Q: The starting design is an 89-residue minibinder against collagenase from Hathewaya histolytica.

The target sequence is: GGTISNNKAPIAKVTGPSTGAVGRNIEFSGKDSKDEDGKIVSYDWDFGDGATSRGKNSVHAYKKAGTYNVTLKVTDDKGATATESFTIEIKN

The binder starts as: DEEESEEEKEAKRMARSMLRQLRDMPSENSETKQELGAALWNFADDEDGDDVDFDKLEKALDKMRKEMPENADKMKKKVARERKRRAAR

Backbone model:
Amino acid sequence: GGTISNNKAPIAKVTGPSTGAVGRNIEFSGKDSKDEDGKIVSYDWDFGDGATSRGKNSVHAYKKAGTYNVTLKVTDDKGATATESFTIEIKN
Amino acid sequence: DEEESEEEKEAKRMARSMLRQLRDMPSENSETKQELGAALWNFADDEDGDDVDFDKLEKALDKMRKEMPENADKMKKKVARERKRRAAR
Repeated sequence: GGTISNNKAPIAKVTGPSTGAVGRNIEFSGKDSKDEDGKIVSYDWDFGDGATSRGKNSVHAYKKAGTYNVTLKVTDDKGATATESFTIEIKN
Repeated sequence: DEEESEEEKEAKRMARSMLRQLRDMPSENSETKQELGAALWNFADDEDGDDVDFDKLEKALDKMRKEMPENADKMKKKVARERKRRAAR
């Protein structure tokens, strides 16, 4: 007999503020990301200013005011991936 | 018996306290502070132990010893005890 694997793509969810201040640490979390039939094994962040990070939770500070697209990519234990992006406004 | 649970809670409380300290520091560009903050948060939020990169956390604490020597040393000891406890279970 074979095993039928219904490997749905995971769901990436970003938790974090929509505004922040230059030079202040900003906390982003992927804790609400989920995979119905597996486990998320990788979290990859792109903060939109050239910086990246790995891990379910991340901390980043921006050097300049502006609007940035923050992207989280999650990968499950079967290799499927998903992304979510959101925008943060950084003020002086 | 909640003996180990209480030590884990204490370690997580210290991790959250250090994360708050890092959040309030006036620093623009310290990758080490950002890496330590994320590592502390992942440790504090972890329920199963599968998602904690203890090597990264300990390395980040070592790098921060110049700026917070007592807290980095205390946290490293608590992390090492928790790492050992999880390996024993």

How does it sit on the target?

A: Its second helix lies across the target's strands. Binder Gln34 rests against target Val59 and His60, Ala38 against Ser58 and Val59, and Trp41 against Glu27, Phe28, Ser29 and Asn57. Binder Asn42 and Asp45 hydrogen-bond to target Asn57, and binder Asp50 forms a salt bridge with target Lys39. All structures and binding effects here are computed, not measured.

Q: In which direction does Gln34→Tyr with Asp50→Ser push binding?

A: Downward, by prediction. The mutant gives up the glutamine beside target Val59 and His60 and the charge that pairs with target Lys39. It has no reliable modelled placement, so its contacts are unknown and neither replacement can be singled out.

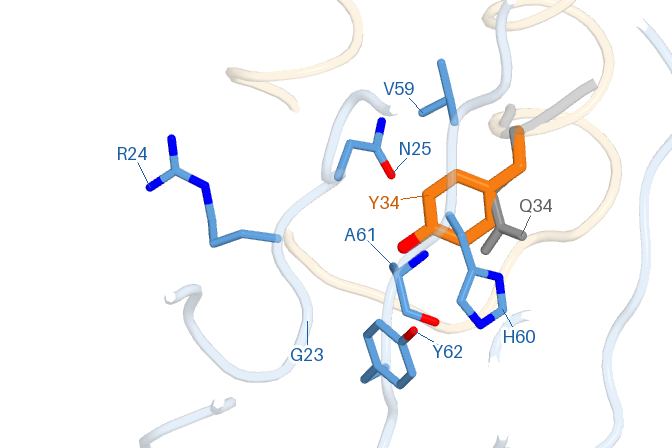
Gln34→Tyr is overlaid on the earlier pose near target Val59 and His60, with the old side chain gray, the new one orange and target residues blue. Dashes in these pictures mark polar contacts in a single prediction; the text follows the consensus of the predictions, so the two can differ.

Q: What is the net effect of Leu22→Ile with Asn42→Ser?

A: A large predicted loss in binding, with no dependable pose. Binder Leu22 has no lasting target contact, whereas Asn42 lies against target Asn57 and hydrogen-bonds to its backbone. Serine may be too short to make that bond, though the isoleucine could also contribute.

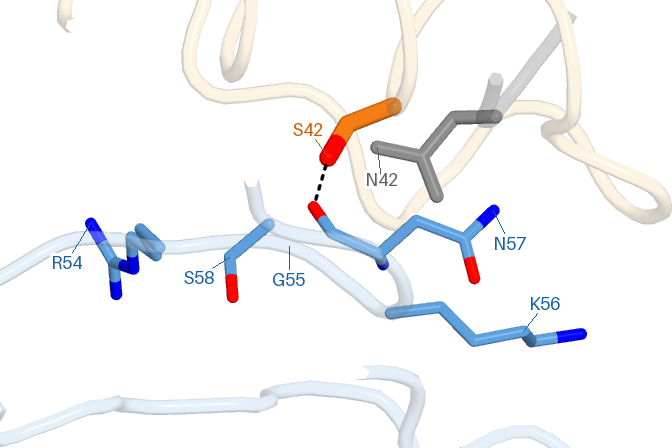
Asn42→Ser is shown with target Lys56, Asn57 and Ser58.

Q: What does Gln34→Ala do to the strength of the complex?

A: It is predicted to strengthen it, and this mutant becomes the parent sequence. Glutamine touches target Val59 and His60, while alanine here touches only Val59. Alanine favors helices and has no flexible side chain to immobilize, so it may let helix 2 settle against the strand more easily.

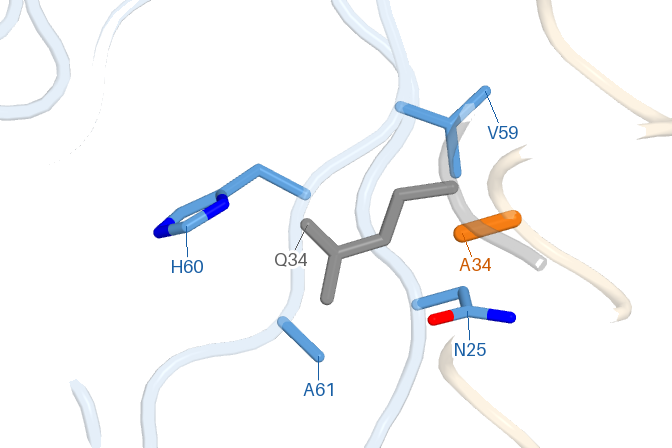
Gln34→Ala is shown with target Val59 and His60.

Q: Should Arg23→Gln be avoided?

A: Yes, predicted binding drops. Binder Arg23, in helix 1, forms a salt bridge with target Glu27. Glutamine still hydrogen-bonds to that glutamate but is neutral, which suggests that the positive charge itself is useful.

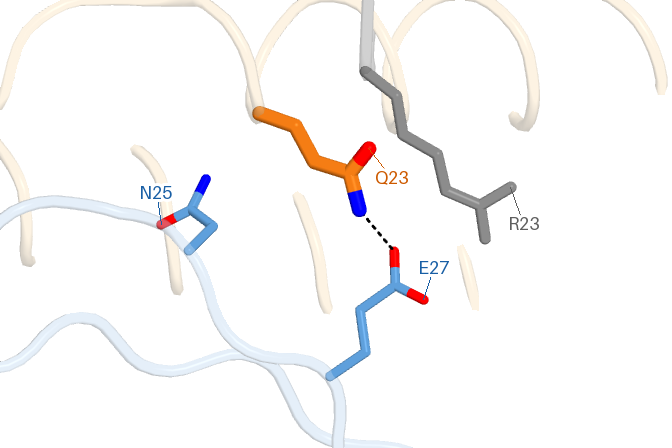
Arg23→Gln is shown with target Asn25 and Glu27.

Q: Could Arg23→Leu with Ala34→Met weaken the interaction?

A: Yes, it is expected to. Leucine touches target Asn25 and Glu27 but cannot form the salt bridge. Methionine reaches beyond target Val59 to His60 and Ala61, yet binder Ala38 loses Val59 and binder Glu31 loses its salt bridge to target Lys63. The added packing apparently does not repay those losses.

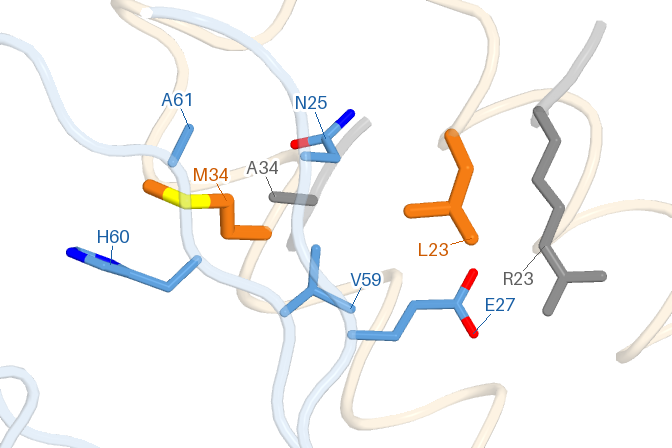
Ala34→Met and Arg23→Leu are shown with target Asn25, Glu27, Val59, His60 and Ala61.

Q: In which direction does Ala38→Phe push binding?

A: Sharply downward, in the prediction. Binder Ala38 sits against target Ser58 and Val59, and the mutant cannot be placed with confidence. There is probably no room for an aromatic ring where helix and strand lie so close.

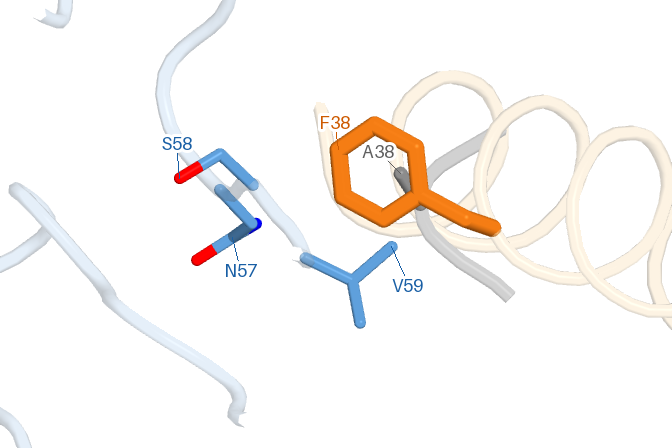
Ala38→Phe is shown with target Asn57, Ser58 and Val59.

Q: What is the net effect when the parent sequence takes Gly49→Asp and Ala80→Arg?

A: A net gain in predicted binding, so both join Ala34 in the parent sequence. Neither binder position, 49 in a loop or 80 in helix 4, holds a steady contact with the target before or after. The contacts do not explain the gain or show which replacement supplies it.

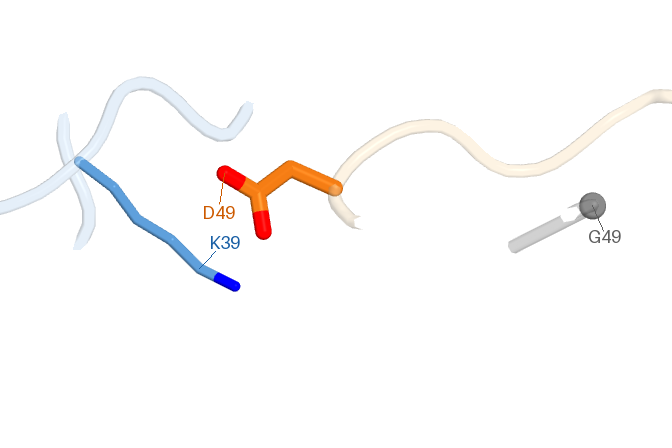
Gly49→Asp is shown with target Lys39, with the old binder overlaid on the new pose.

Q: What do Ser30→Arg and Asn42→Glu do to the strength of the complex?

A: They weaken it, as modelled. Binder Ser30 only grazes target Gly23, Asn25 and Ala61. Arginine makes fuller contact with Gly23, Ala61 and Lys63, but brings its positive charge close to that lysine. Meanwhile, binder Glu42 loses the hold on target Asn57, and binder Ala34 loses a contact with target His60 that it makes in the current parent sequence. Either replacement could be responsible.

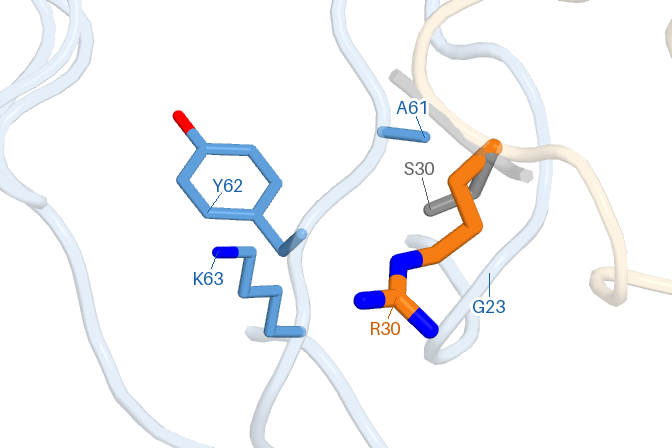
Ser30→Arg is shown with target Gly23, Ala61 and Lys63.

Q: Should Asp49→Glu be avoided?

A: Not necessarily; it is predicted to be neutral, and the parent sequence keeps Asp49. Neither acid settles against the target, so a longer side chain with the same charge plausibly matters little in this loop.

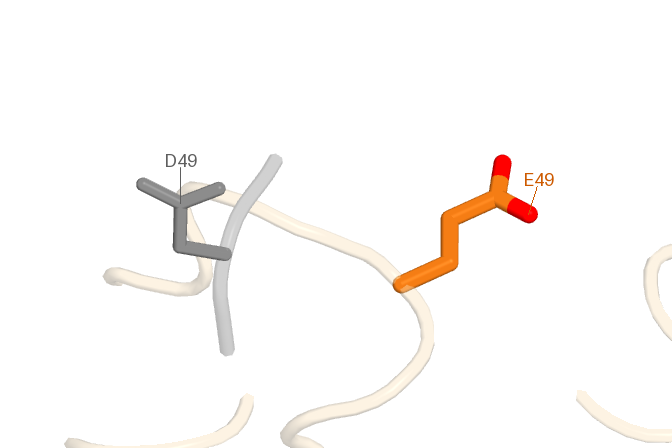
Asp49→Glu is shown with the old binder overlaid on the new pose and no target residue near enough to draw.

Q: Could Asp45→Leu with Asp50→Glu weaken the interaction?

A: Yes, the predicted weakening is large, and no trustworthy pose emerges. Leucine's side chain cannot make the hydrogen bond that binder Asp45 makes to target Asn57. Binder Asp50 has no stable target contact in this parent sequence, making the leucine the likelier cause, although the pair does not isolate it.

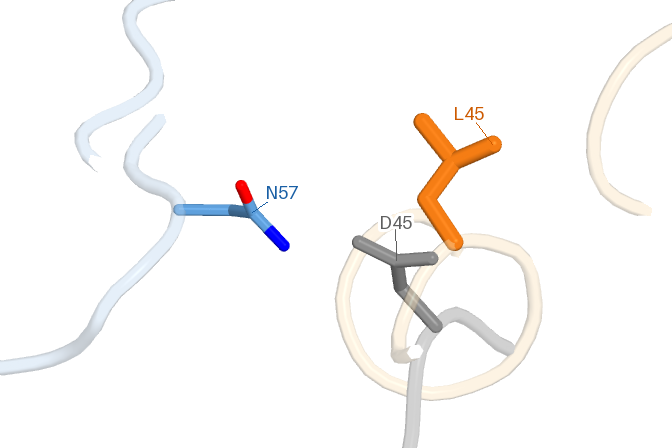
Asp45→Leu is shown with target Asn57.

Q: In which direction does Asp24→Asn with Ala38→Val push binding?

A: Far downward, by prediction. Binder Asp24 loses its salt bridge to target Arg24, valine touches target Asn57 as well as Ser58 and Val59, and the binder shifts. Its Asn42 and Asp45 gain hydrogen bonds to target Lys56, but its Leu19 leaves target Glu27 and its Lys33 loses hydrogen bonds to target Gly23 and Asn25. Both the missing charge and the bulkier valine may help displace it.

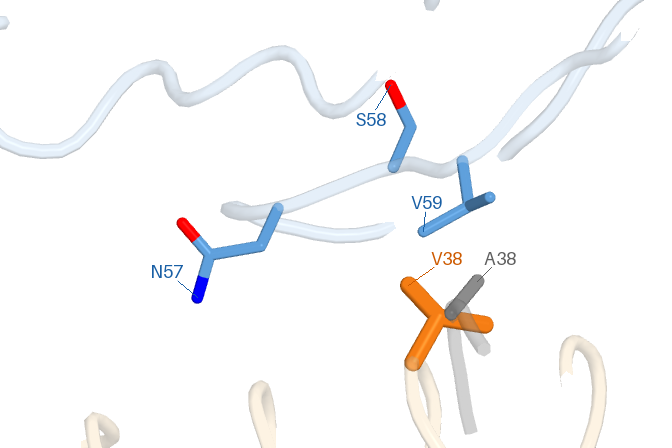
Ala38→Val is shown with target Asn57, Ser58 and Val59.

Q: What is the net effect of Lys33→Met with Ala34→His?

A: A large loss in computed binding, with the placement left uncertain. In the parent sequence, binder Lys33 hydrogen-bonds to the backbone of target Gly23, and the backbones of Lys33 and Ala34 both bond to target Asn25. Methionine lacks lysine's amino group, and histidine may crowd target Val59 and His60, so either could disturb this close fit.

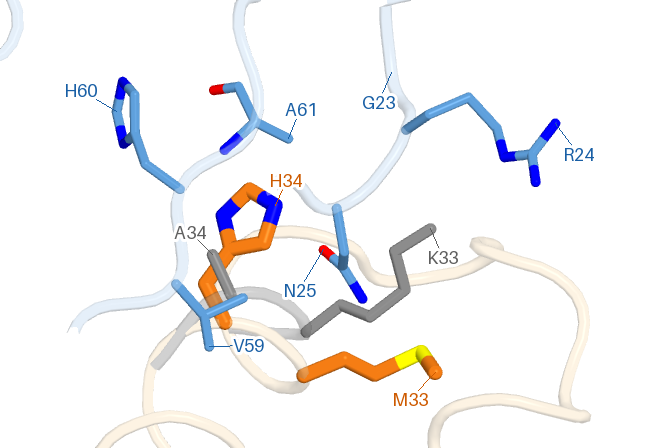
Ala34→His and Lys33→Met are shown with target Gly23, Asn25, Val59 and His60.

Q: What does Asp24→Trp do to the strength of the complex?

A: It is predicted to weaken it. The salt bridge to target Arg24 disappears, and tryptophan finds no steady partner. Binder Lys56 gains a hydrogen bond to the backbone of target Arg54, but binder Leu19 again leaves target Glu27, and binder Lys33 again loses its bonds to target Gly23 and Asn25. This suggests that Asp24 helps hold the neighboring contacts in place.

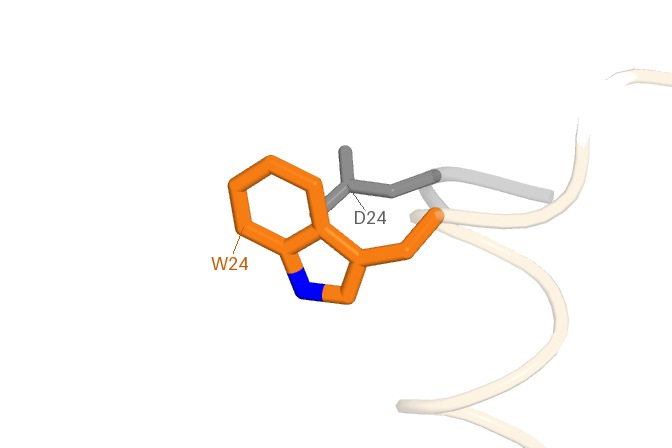
Asp24→Trp is shown with the old binder overlaid on the new pose and no target residue near enough to draw.

Q: Should Asp45→Thr be avoided?

A: Yes, modelled binding falls. Threonine hydrogen-bonds to target Asn57 as aspartate does, so the contacts do not account for the drop. Its branched shape might suit the binder's loop less well.

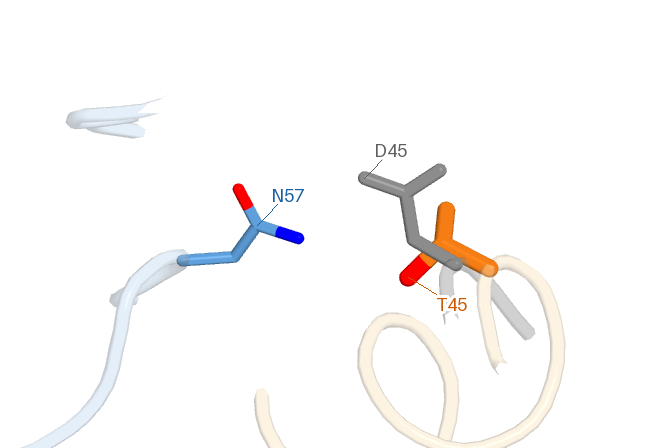
Asp45→Thr is shown with target Asn57.

Q: Could Leu19→Asn with Asp24→Asn weaken the interaction?

A: Yes, it is expected to weaken it greatly. Binder Leu19 rests against target Glu27 and binder Asp24 pairs with target Arg24, but the asparagines only brush those partners. Losing nonpolar packing and a charge pair together probably loosens this side of the interface, though their shares are unknown.

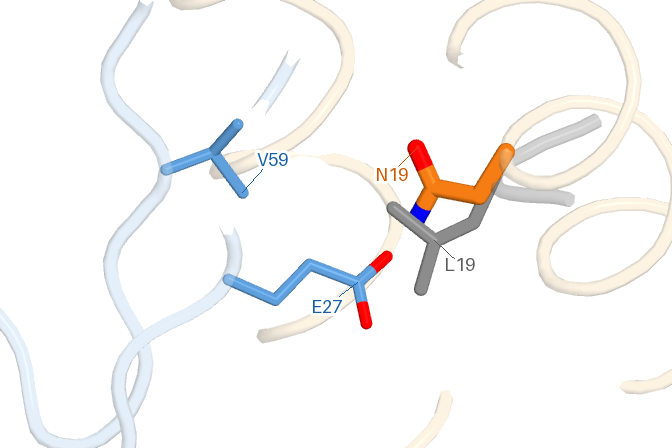
Leu19→Asn is shown with target Glu27 and Val59.

Q: In which direction does Ser30→Leu push binding?

A: Strongly upward, by prediction, and Leu30 enters the parent sequence. Where serine only skims target Gly23, Asn25 and Ala61, leucine nestles against Gly23 and Ala61. Binder Arg23 also gains contact with target Arg24. Leucine seems to cover these small loop residues without the repulsion from target Lys63 that arginine risks at the same position.

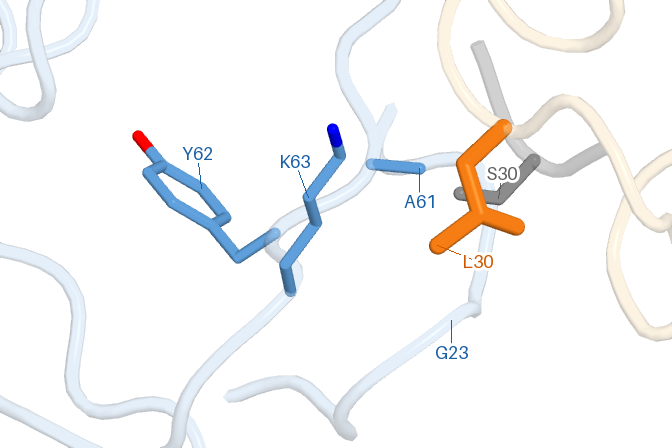
Ser30→Leu is shown with target Gly23, Ala61, Tyr62 and Lys63.

Q: What is the net effect when the parent sequence takes Asp45→Ser and Asp48→Phe?

A: No net effect is predicted, and neither is kept. Serine drops the hydrogen bond to target Asn57, while phenylalanine trades a salt bridge with target Lys56 for packing against it. Binder Glu47 takes over pairing with that lysine, but target Glu27 loses its packing with binder Leu19 and its salt bridge with binder Arg23. The gains and losses may cancel.

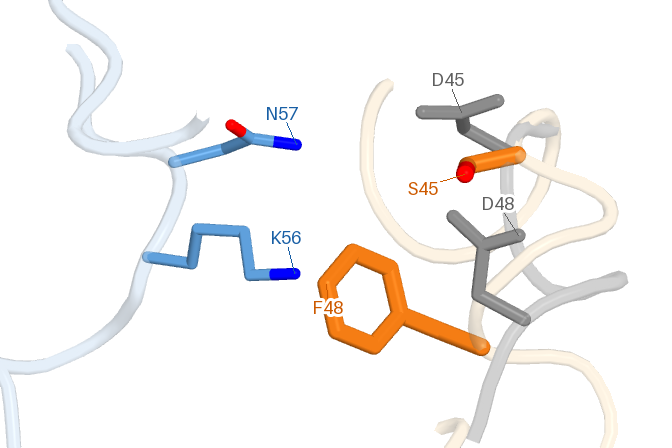
Asp48→Phe and Asp45→Ser are shown with target Lys56 and Asn57, with the old binder overlaid on the new pose.

Q: What does Asp45→Glu do to the strength of the complex?

A: Nothing notable in the prediction, so Asp45 stays. Glutamate keeps the charge but loses the hydrogen bond to target Asn57. Since threonine keeps that bond and fares worse, the bond itself seems not to be decisive.

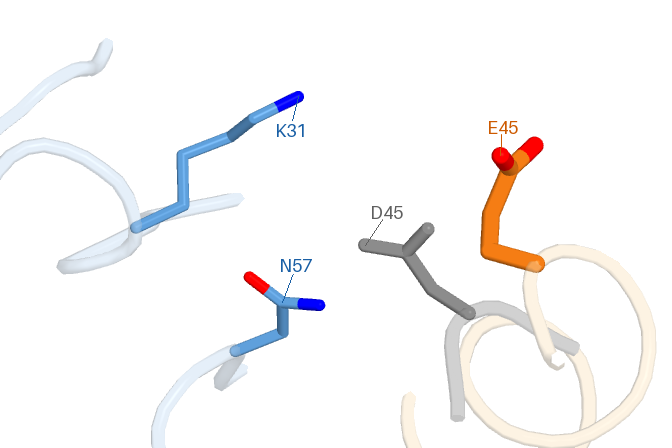
Asp45→Glu is shown with target Lys31 and Asn57.

Q: Which design comes out best overall?

A: The one carrying Ser30→Leu, Gln34→Ala, Gly49→Asp and Ala80→Arg. It is predicted to bind far better than the starting design, and its interface is modelled with confidence.

Its sequence is: DEEESEEEKEAKRMARSMLRQLRDMPSENLETKAELGAALWNFADDEDDDDVDFDKLEKALDKMRKEMPENADKMKKKVRRERKRRAAR

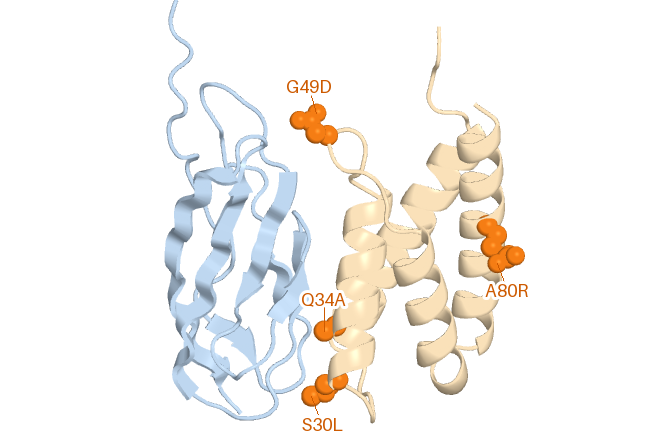
The whole final complex is shown with the target pale blue, the binder pale orange and the side chains that differ from the start as orange spheres.

Q: What does this target want from a binder?

A: The predictions favor a helix lying close against target Ser58, Val59 and His60, with small side chains at binder positions 34 and 38. At binder position 30 they favor more nonpolar bulk, with leucine covering target Gly23 and Ala61. Binder Trp41 spans target Glu27, Phe28, Ser29, Asn57 and Val59, although no mutant tests it.

Around that core, they favor complementary charges: binder Arg23 for target Glu27, and binder Asp24 for target Arg24. They also support keeping binder Leu19 against target Glu27, and binder Lys33 and Asn42 as hydrogen-bond partners for the target backbone at Gly23 and Asn57, though that evidence comes from paired replacements. The binder's loop after helix 2 is more tolerant. Either acid serves at 45 or 49, and Asp48's salt bridge to target Lys56 appears replaceable.

The predictions argue against bulky residues at binder positions 34 and 38, removing the charge at 23 or 24, and threonine at 45. Less certainly, they disfavor leucine at 45 and a positive charge at 30, next to target Lys63.